Scientist: A histidine on a target loop sits among several binder aromatic rings. The target is a DUF3465 domain-containing protein from an Acetobacteraceae bacterium, possibly just one domain: MAVEMPANCDNSAFLKEEASNAQNYFQRRAPDMPVHICGEVTRTFPAKKTRSGRHFYFLLNIVPHKAIRIVVNLDEMQNHRPYIRVGDRVEVQGRYYYDNPHSQGVDWTHHGTSQKWGWPGFVAVNGQKFD

The starting parent sequence is a 94-residue minibinder: QDEFDDYFDTVPFDPYAYLPYYEAYLRQNGRSPRDRRLFREFLEFARSPLFYDFLRQQFERRAEYGEEISNDEMRRQAEEDFSRAFERFRRERQ

In silico complex, binder last:
């Protein structure tokens, strides 16, 4: 399945959709939103083994006082795993999900898991891309 | 250390932001949105450990199933979990 991603970081487009989801959570069956956002890492969390692999998590501050939880599937990274620290500049492409204010974030920050579609998710840390 | 406990403090807590769960509960149970006593019970529930555990449950489900669970299925399960937790809260306070 081909998926269109914003070609460049576009925090404004993300914020518009995030506001819409907060208002319309129970009224929409909209598909997950592909996003391309960037900012500074303000907090990291310990990696955790899940059903789909070992996940690493951090908060990405995309505008003043707005941080979004980012999920990295370390087992899906093709060659090297990113090392991400507080203060790093990070750019992500992935899927925005919103369940409630305390359960939202961006995942699928890696290449597609099927040869059938080219999901272009990635994490770039201080300019170095991982996918 | 528990990721949800650490994460919870990074997002402001506002019981009114969870009204969609309460509104779904009202619809599912044929309850009036003008029932002020029930609404007060919801607000008390939102400040209780049972609601905190409910929020943890939703967070952990997303974390565990991540990319493999649909938003519709997440919502359906969350509404079922909310109803169960809220009904337990109400029962235990009688």
């Amino acid at each position: 399945m081909a998926v269109e991603m914003p070609a460049n970081c576009d925090n404004s487009a993300f914020l518009k959709e995030e506001a819409s989801n907060a208002q319309n959570y129970f009224q929409r069956r909209a598909p997950d939103m592909p996003v391309h956002i960037c900012g500074e890492v303000t907090r990291t969390f310990p990696a955790k083994k899940t059903r789909s692999g070992r996940h690493f998590y951090f908060l990405l501050n995309i505008v003043p006082h707005k941080a979004i939880r980012i999920v990295v599937n370390l087992d899906e990274m093709q060659n090297h795993r990113p090392y991400i620290r507080v203060g790093d500049r990070v750019e992500v492409q992935g899927r925005y999900y919103y369940d409630n204010p305390h359960s939202q974030g961006v995942d699928w920050t890696h290449h597609g898991t099927s040869q059938k579609w080219g999901w272009p998710g990635f994490v770039a840390v201080n300019g170095q891309k991982f996918d | 250390q528990d990721e949800f406990d650490d994460y919870f403090d990074t997002v402001p807590f506002d019981p009114y932001a969870y009204l969609p769960y309460y509104e779904a509960y009202l619809r599912q149970n044929g309850r009036s949105p003008r029932d002020r006593r029930l609404f007060r019970e919801f607000l008390e529930f939102a400040r209780s450990p049972l609601f905190y555990d409910f929020l943890r449950q939703q967070f952990e489900r997303r974390a565990e199933y991540g990319e493999e669970i649909s938003n519709d299925e997440m919502r359906r399960q969350a509404e079922e979990d909310f109803s169960r937790a809220f009904e337990r809260f109400r029962r235990e306070r009688q």

Colleague: That histidine is H102. Every structure here is computed, and each binding outcome is inferred from those models without any measurement.

Scientist: Binder N71, in helix 5, hydrogen-bonds to target D32. What's N71R likely to do to binding?

Colleague: Likely enhance it, so it enters the parent sequence. Arginine forms a salt bridge with target D32 and hydrogen-bonds to N21 and the A30 and Y98 backbones. Its charge and reach may help in this setting.

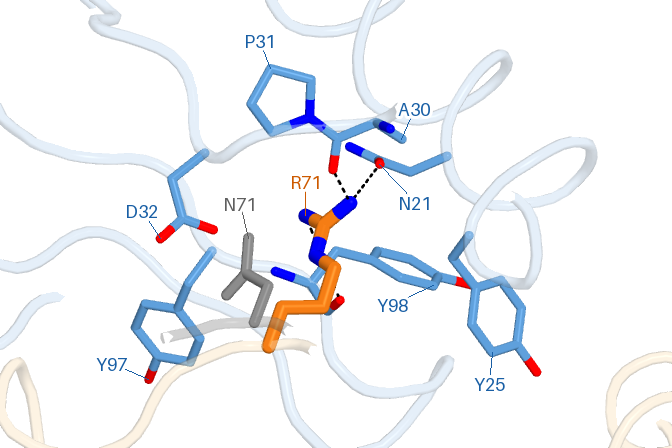
N71R (old side chain gray, new orange) near target N21, A30, D32 and Y98 (blue). Throughout, dashed lines are the polar contacts of just the one model drawn; a bond that most other predictions lack is treated as absent in the text.

Scientist: Binder Y18, in helix 2, rests on target N100 and P101 and hydrogen-bonds to N100 and H102. Do you estimate that Y18K strengthens, weakens or preserves binding?

Colleague: Weakens, by this estimate. Lysine only grazes target H102, suggesting that this loop prefers tyrosine's ring and hydroxyl.

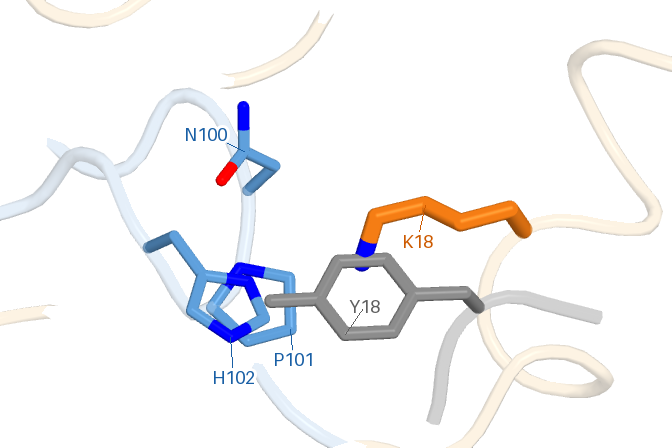
Y18K near target N100, P101 and H102.

Scientist: Binder A63, in helix 4, skims target T50, Y57 and R69. Briefly, what is the expected effect of A63L?

Colleague: Expected to have no effect. Leucine settles against target Y57, apparently adding too little to matter.

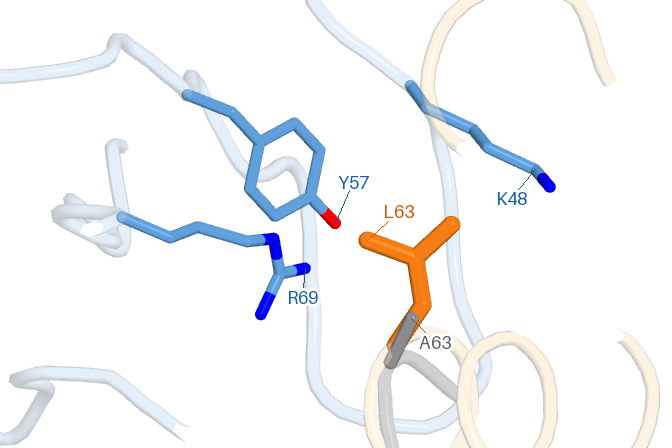
A63L near target K48, Y57 and R69.

Scientist: Binder M74, in helix 5, lies against target D99. What's M74H likely to do?

Colleague: Likely nothing. Histidine keeps that contact, perhaps filling similar space.

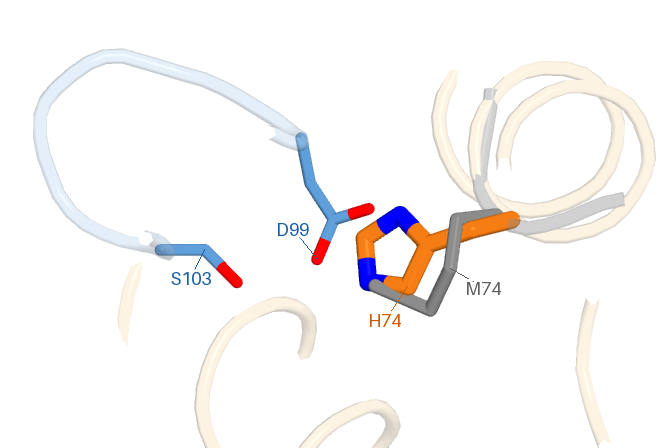
M74H near target D99 and S103.

Scientist: Binder R62, in helix 4, leans on target Y97 and pairs with D99, close to the like-charged R95. Your best estimate for R62F?

Colleague: Greatly weakens binding, by this estimate. Phenylalanine meets target Y97 and D107 but loses the D99 salt bridge. A nonpolar ring probably serves these acidic neighbors poorly.

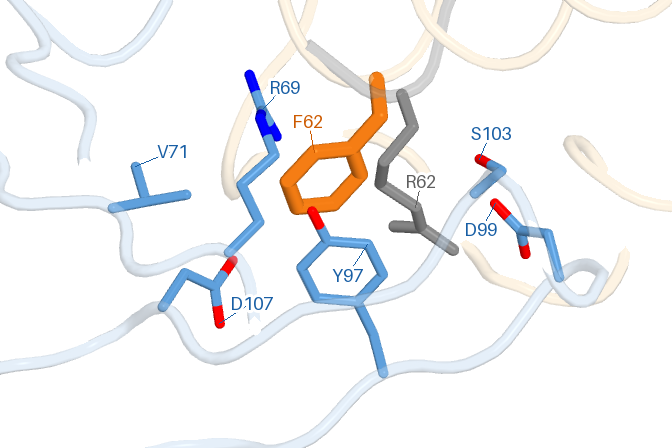
R62F near target Y97, D99 and D107.

Scientist: Binder F8, in helix 1, touches target H102. What is the expected effect of F8Y?

Colleague: No change is expected. The ring still meets H102, and the hydroxyl seems to add nothing.

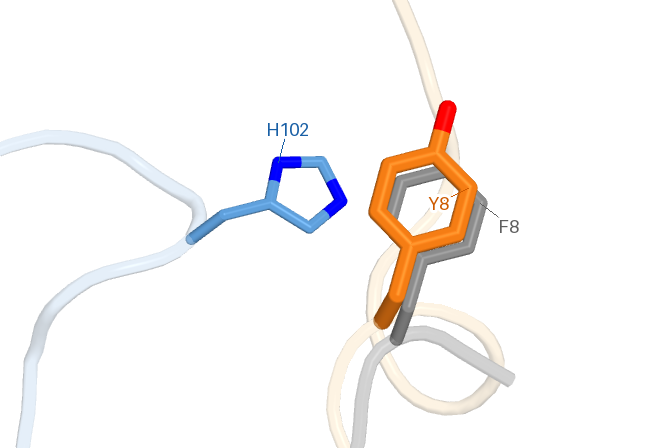
F8Y beside target H102.

Scientist: Binder D6, also in helix 1, forms a salt bridge with target R43 and touches F45. What's D6Y likely to do?

Colleague: Likely enhance binding, and it joins the parent sequence. Tyrosine spreads across target R43, F45 and L59. Covering that largely nonpolar patch plausibly outweighs the lost salt bridge.

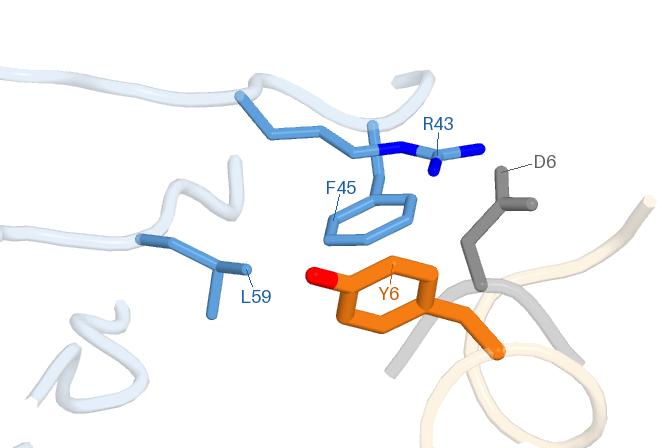
D6Y near target R43, F45 and L59.

Scientist: Binder F8 contacts target H102, binder F59 in helix 4 rests on target R69, and binder R62 engages target Y97 and D99. Would F8I/F59Y/R62H strengthen, weaken or preserve binding?

Colleague: Weaken it sharply, by this estimate. Isoleucine still touches target H102, tyrosine hydrogen-bonds to R69, and histidine to D107. The D99 salt bridge disappears again, a plausible cause, though these substitutions aren't separated.

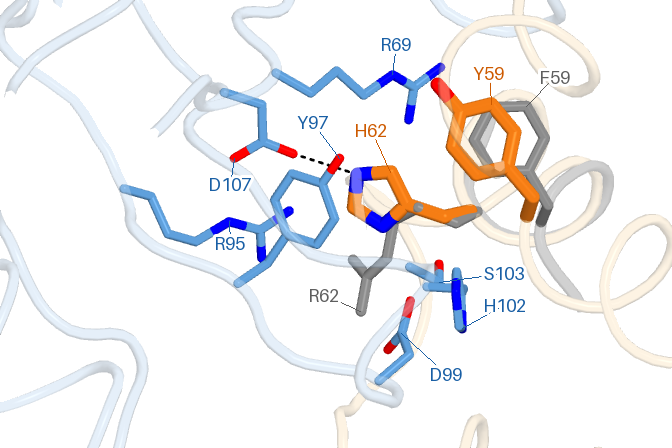
R62H and F59Y near target R69, Y97, D99 and D107.

Scientist: Binder D53, in helix 4, has no lasting contact with the target. For my report, what is expected of D53E?

Colleague: Expected to have no effect. Glutamate keeps the charge and likewise finds no partner.

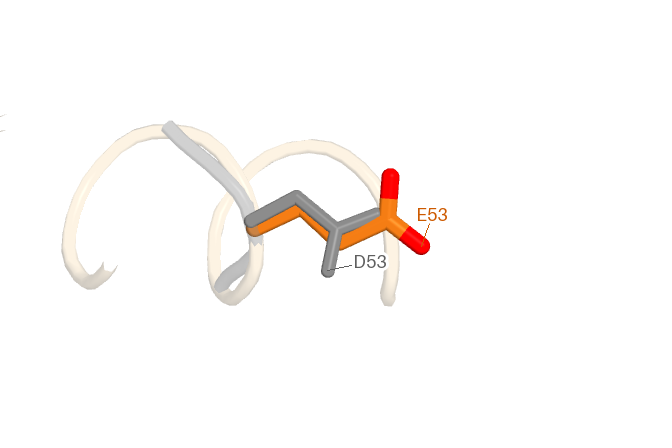
D53E, with no target residue close enough to draw.

Scientist: Binder Y6 covers target R43, F45 and L59. Binder P20, in helix 2, meets target F26, and binder E67, in helix 4, meets target W108 and H110. What's Y6Q/P20Q/E67D likely to do?

Colleague: Likely diminish binding. Binder Q6 loses target L59, binder Q20 shifts to target Y25 and the D99 backbone, and the shorter aspartate keeps target W108 but loses H110. Any of these could contribute.

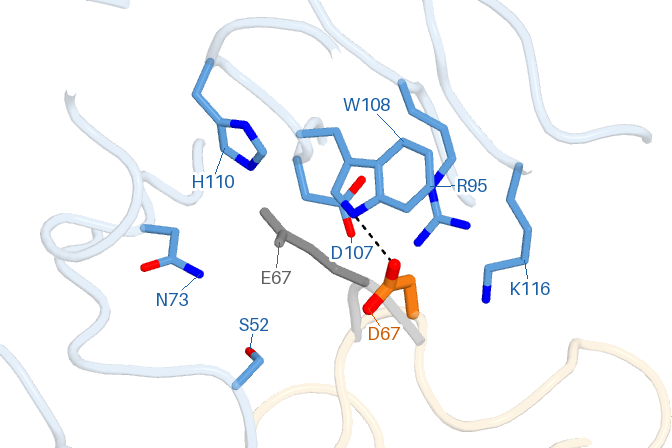
E67D near target W108, H110 and K116.

Scientist: Binder P20 and F59 touch target F26 and R69 respectively, while binder Q58, in helix 4, brushes target N100 and S103. Your estimate for P20G/Q58S/F59E?

Colleague: Much weaker binding, by this estimate. Glycine scarcely reaches target F26 and serine stays peripheral, yet glutamate gains a salt bridge to R69 and hydrogen bonds to Y97 and S103. Contacts alone don't explain the drop; burying a charge or loosening helix 2 might.

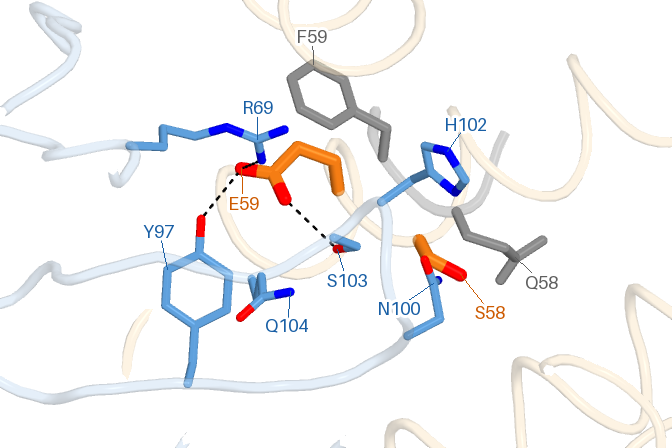
F59E and Q58S near target R69, Y97, N100 and S103.

Scientist: Binder M74 still lies against target D99. In short, what is the expected effect of M74V?

Colleague: Expected to diminish binding. Valine also touches D99, so that contact doesn't explain it. Unlike methionine and histidine, it branches next to the backbone, which may unsettle helix 5.

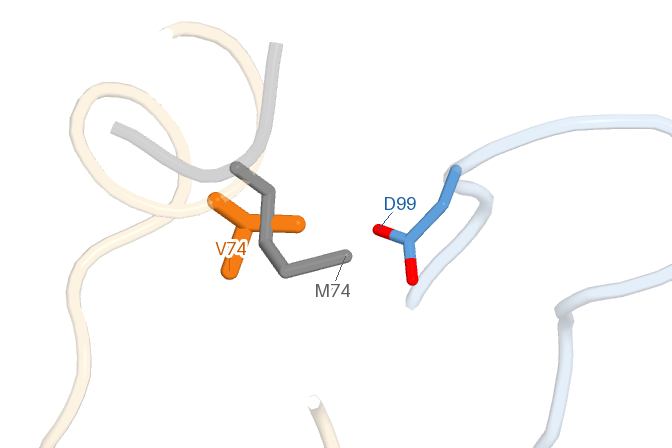
M74V beside target D99.

Scientist: Binder F39, in helix 3, has no stable target partner. Binder A63 skims target T50, H55 and Y57, and binder R71 now holds target A30. What's F39L/A63Q/R71N likely to do?

Colleague: Likely enhance binding, and all three enter the parent sequence. Leucine stays off the interface, while glutamine hydrogen-bonds to target K48 and rests on Y57. The restored asparagine nestles among target A30, P31, D32, R95 and Y97, hydrogen-bonding to D32 and the P31 and Y96 backbones. Since arginine is favored earlier, the preference may depend on context, but no substitution can be credited alone.

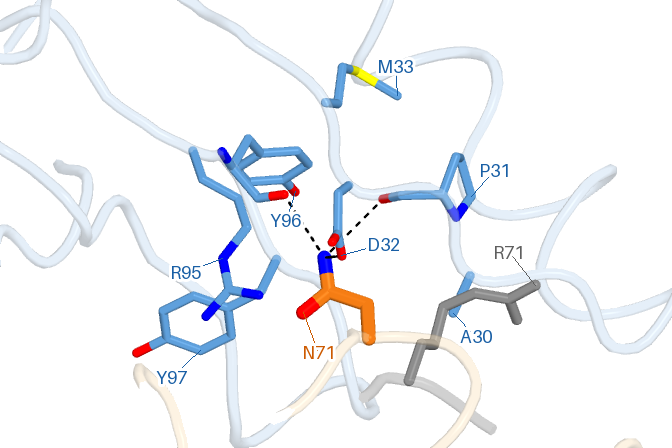
R71N near target A30, P31, D32, R95, Y96 and Y97.

Scientist: Binder E64, in helix 4, lies on target T50 and R51, hydrogen-bonding to the latter's backbone. Does E64D strengthen, weaken or preserve binding?

Colleague: Preserves it, by this estimate. Aspartate hardly reaches either residue, suggesting those contacts are dispensable.

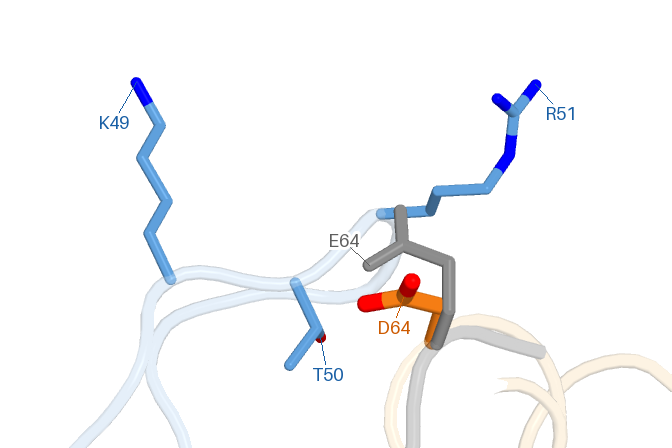
E64D near target K49, T50 and R51.

Scientist: Binder F59 rests on target R69, and binder E67 hydrogen-bonds to target N73, W108 and H110. Binder S70, in a loop, grazes target D32 and R95. What is expected of F59W/E67H/S70A?

Colleague: Expected to diminish binding. Tryptophan touches target R69 and S103, alanine brushes K116, and histidine lies on W108 without glutamate's hydrogen bonds. Their loss may matter, though it isn't isolated.

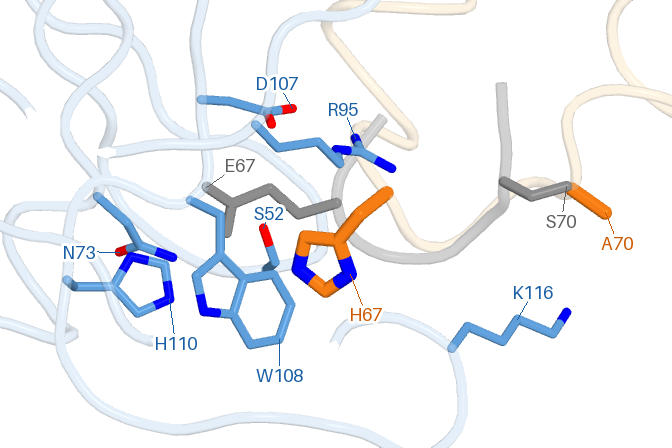
E67H and S70A near target N73, W108, H110 and K116.

Scientist: In helix 2, binder A17 lightly contacts target Y25 and P101, while binder E23 and A24 skim target F26 and R28 respectively. What's A17M/E23S/A24S likely to do?

Colleague: Likely nothing. Methionine settles on target P101 and neither serine takes hold, so these positions appear peripheral.

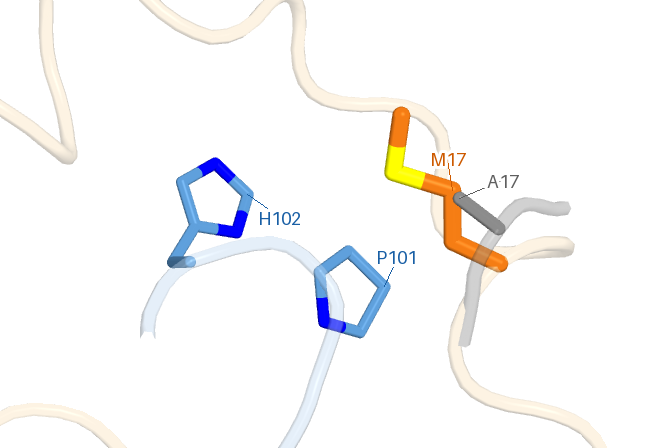
A17M near target P101 and H102.

Scientist: Which design is best overall?

Colleague: The one carrying D6Y/F39L/A63Q, with binder N71 restored, is predicted to bind far better than the start: QDEFDYYFDTVPFDPYAYLPYYEAYLRQNGRSPRDRRLLREFLEFARSPLFYDFLRQQFERRQEYGEEISNDEMRRQAEEDFSRAFERFRRERQ

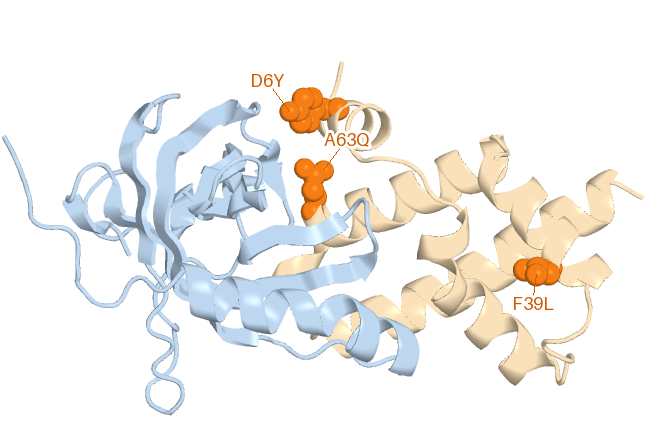
The final complex, with the target pale blue, the binder pale orange and side chains differing from the start as orange spheres.

Scientist: What does this target want from a binder?

Colleague: The predictions most directly favor tyrosine at binder position 6 over target R43, F45 and L59, tyrosine at 18 against the target's H102 loop, and arginine at 62 paired with target D99. On evidence from combined substitutions, they also favor proline at 20, phenylalanine at 59, glutamine at 63 and glutamate at 67. Position 71 seems to suit a side chain that hydrogen-bonds around target D32, asparagine in the best design. The predictions argue against lysine at 18, valine at 74 and, above all, giving up the positive charge at 62.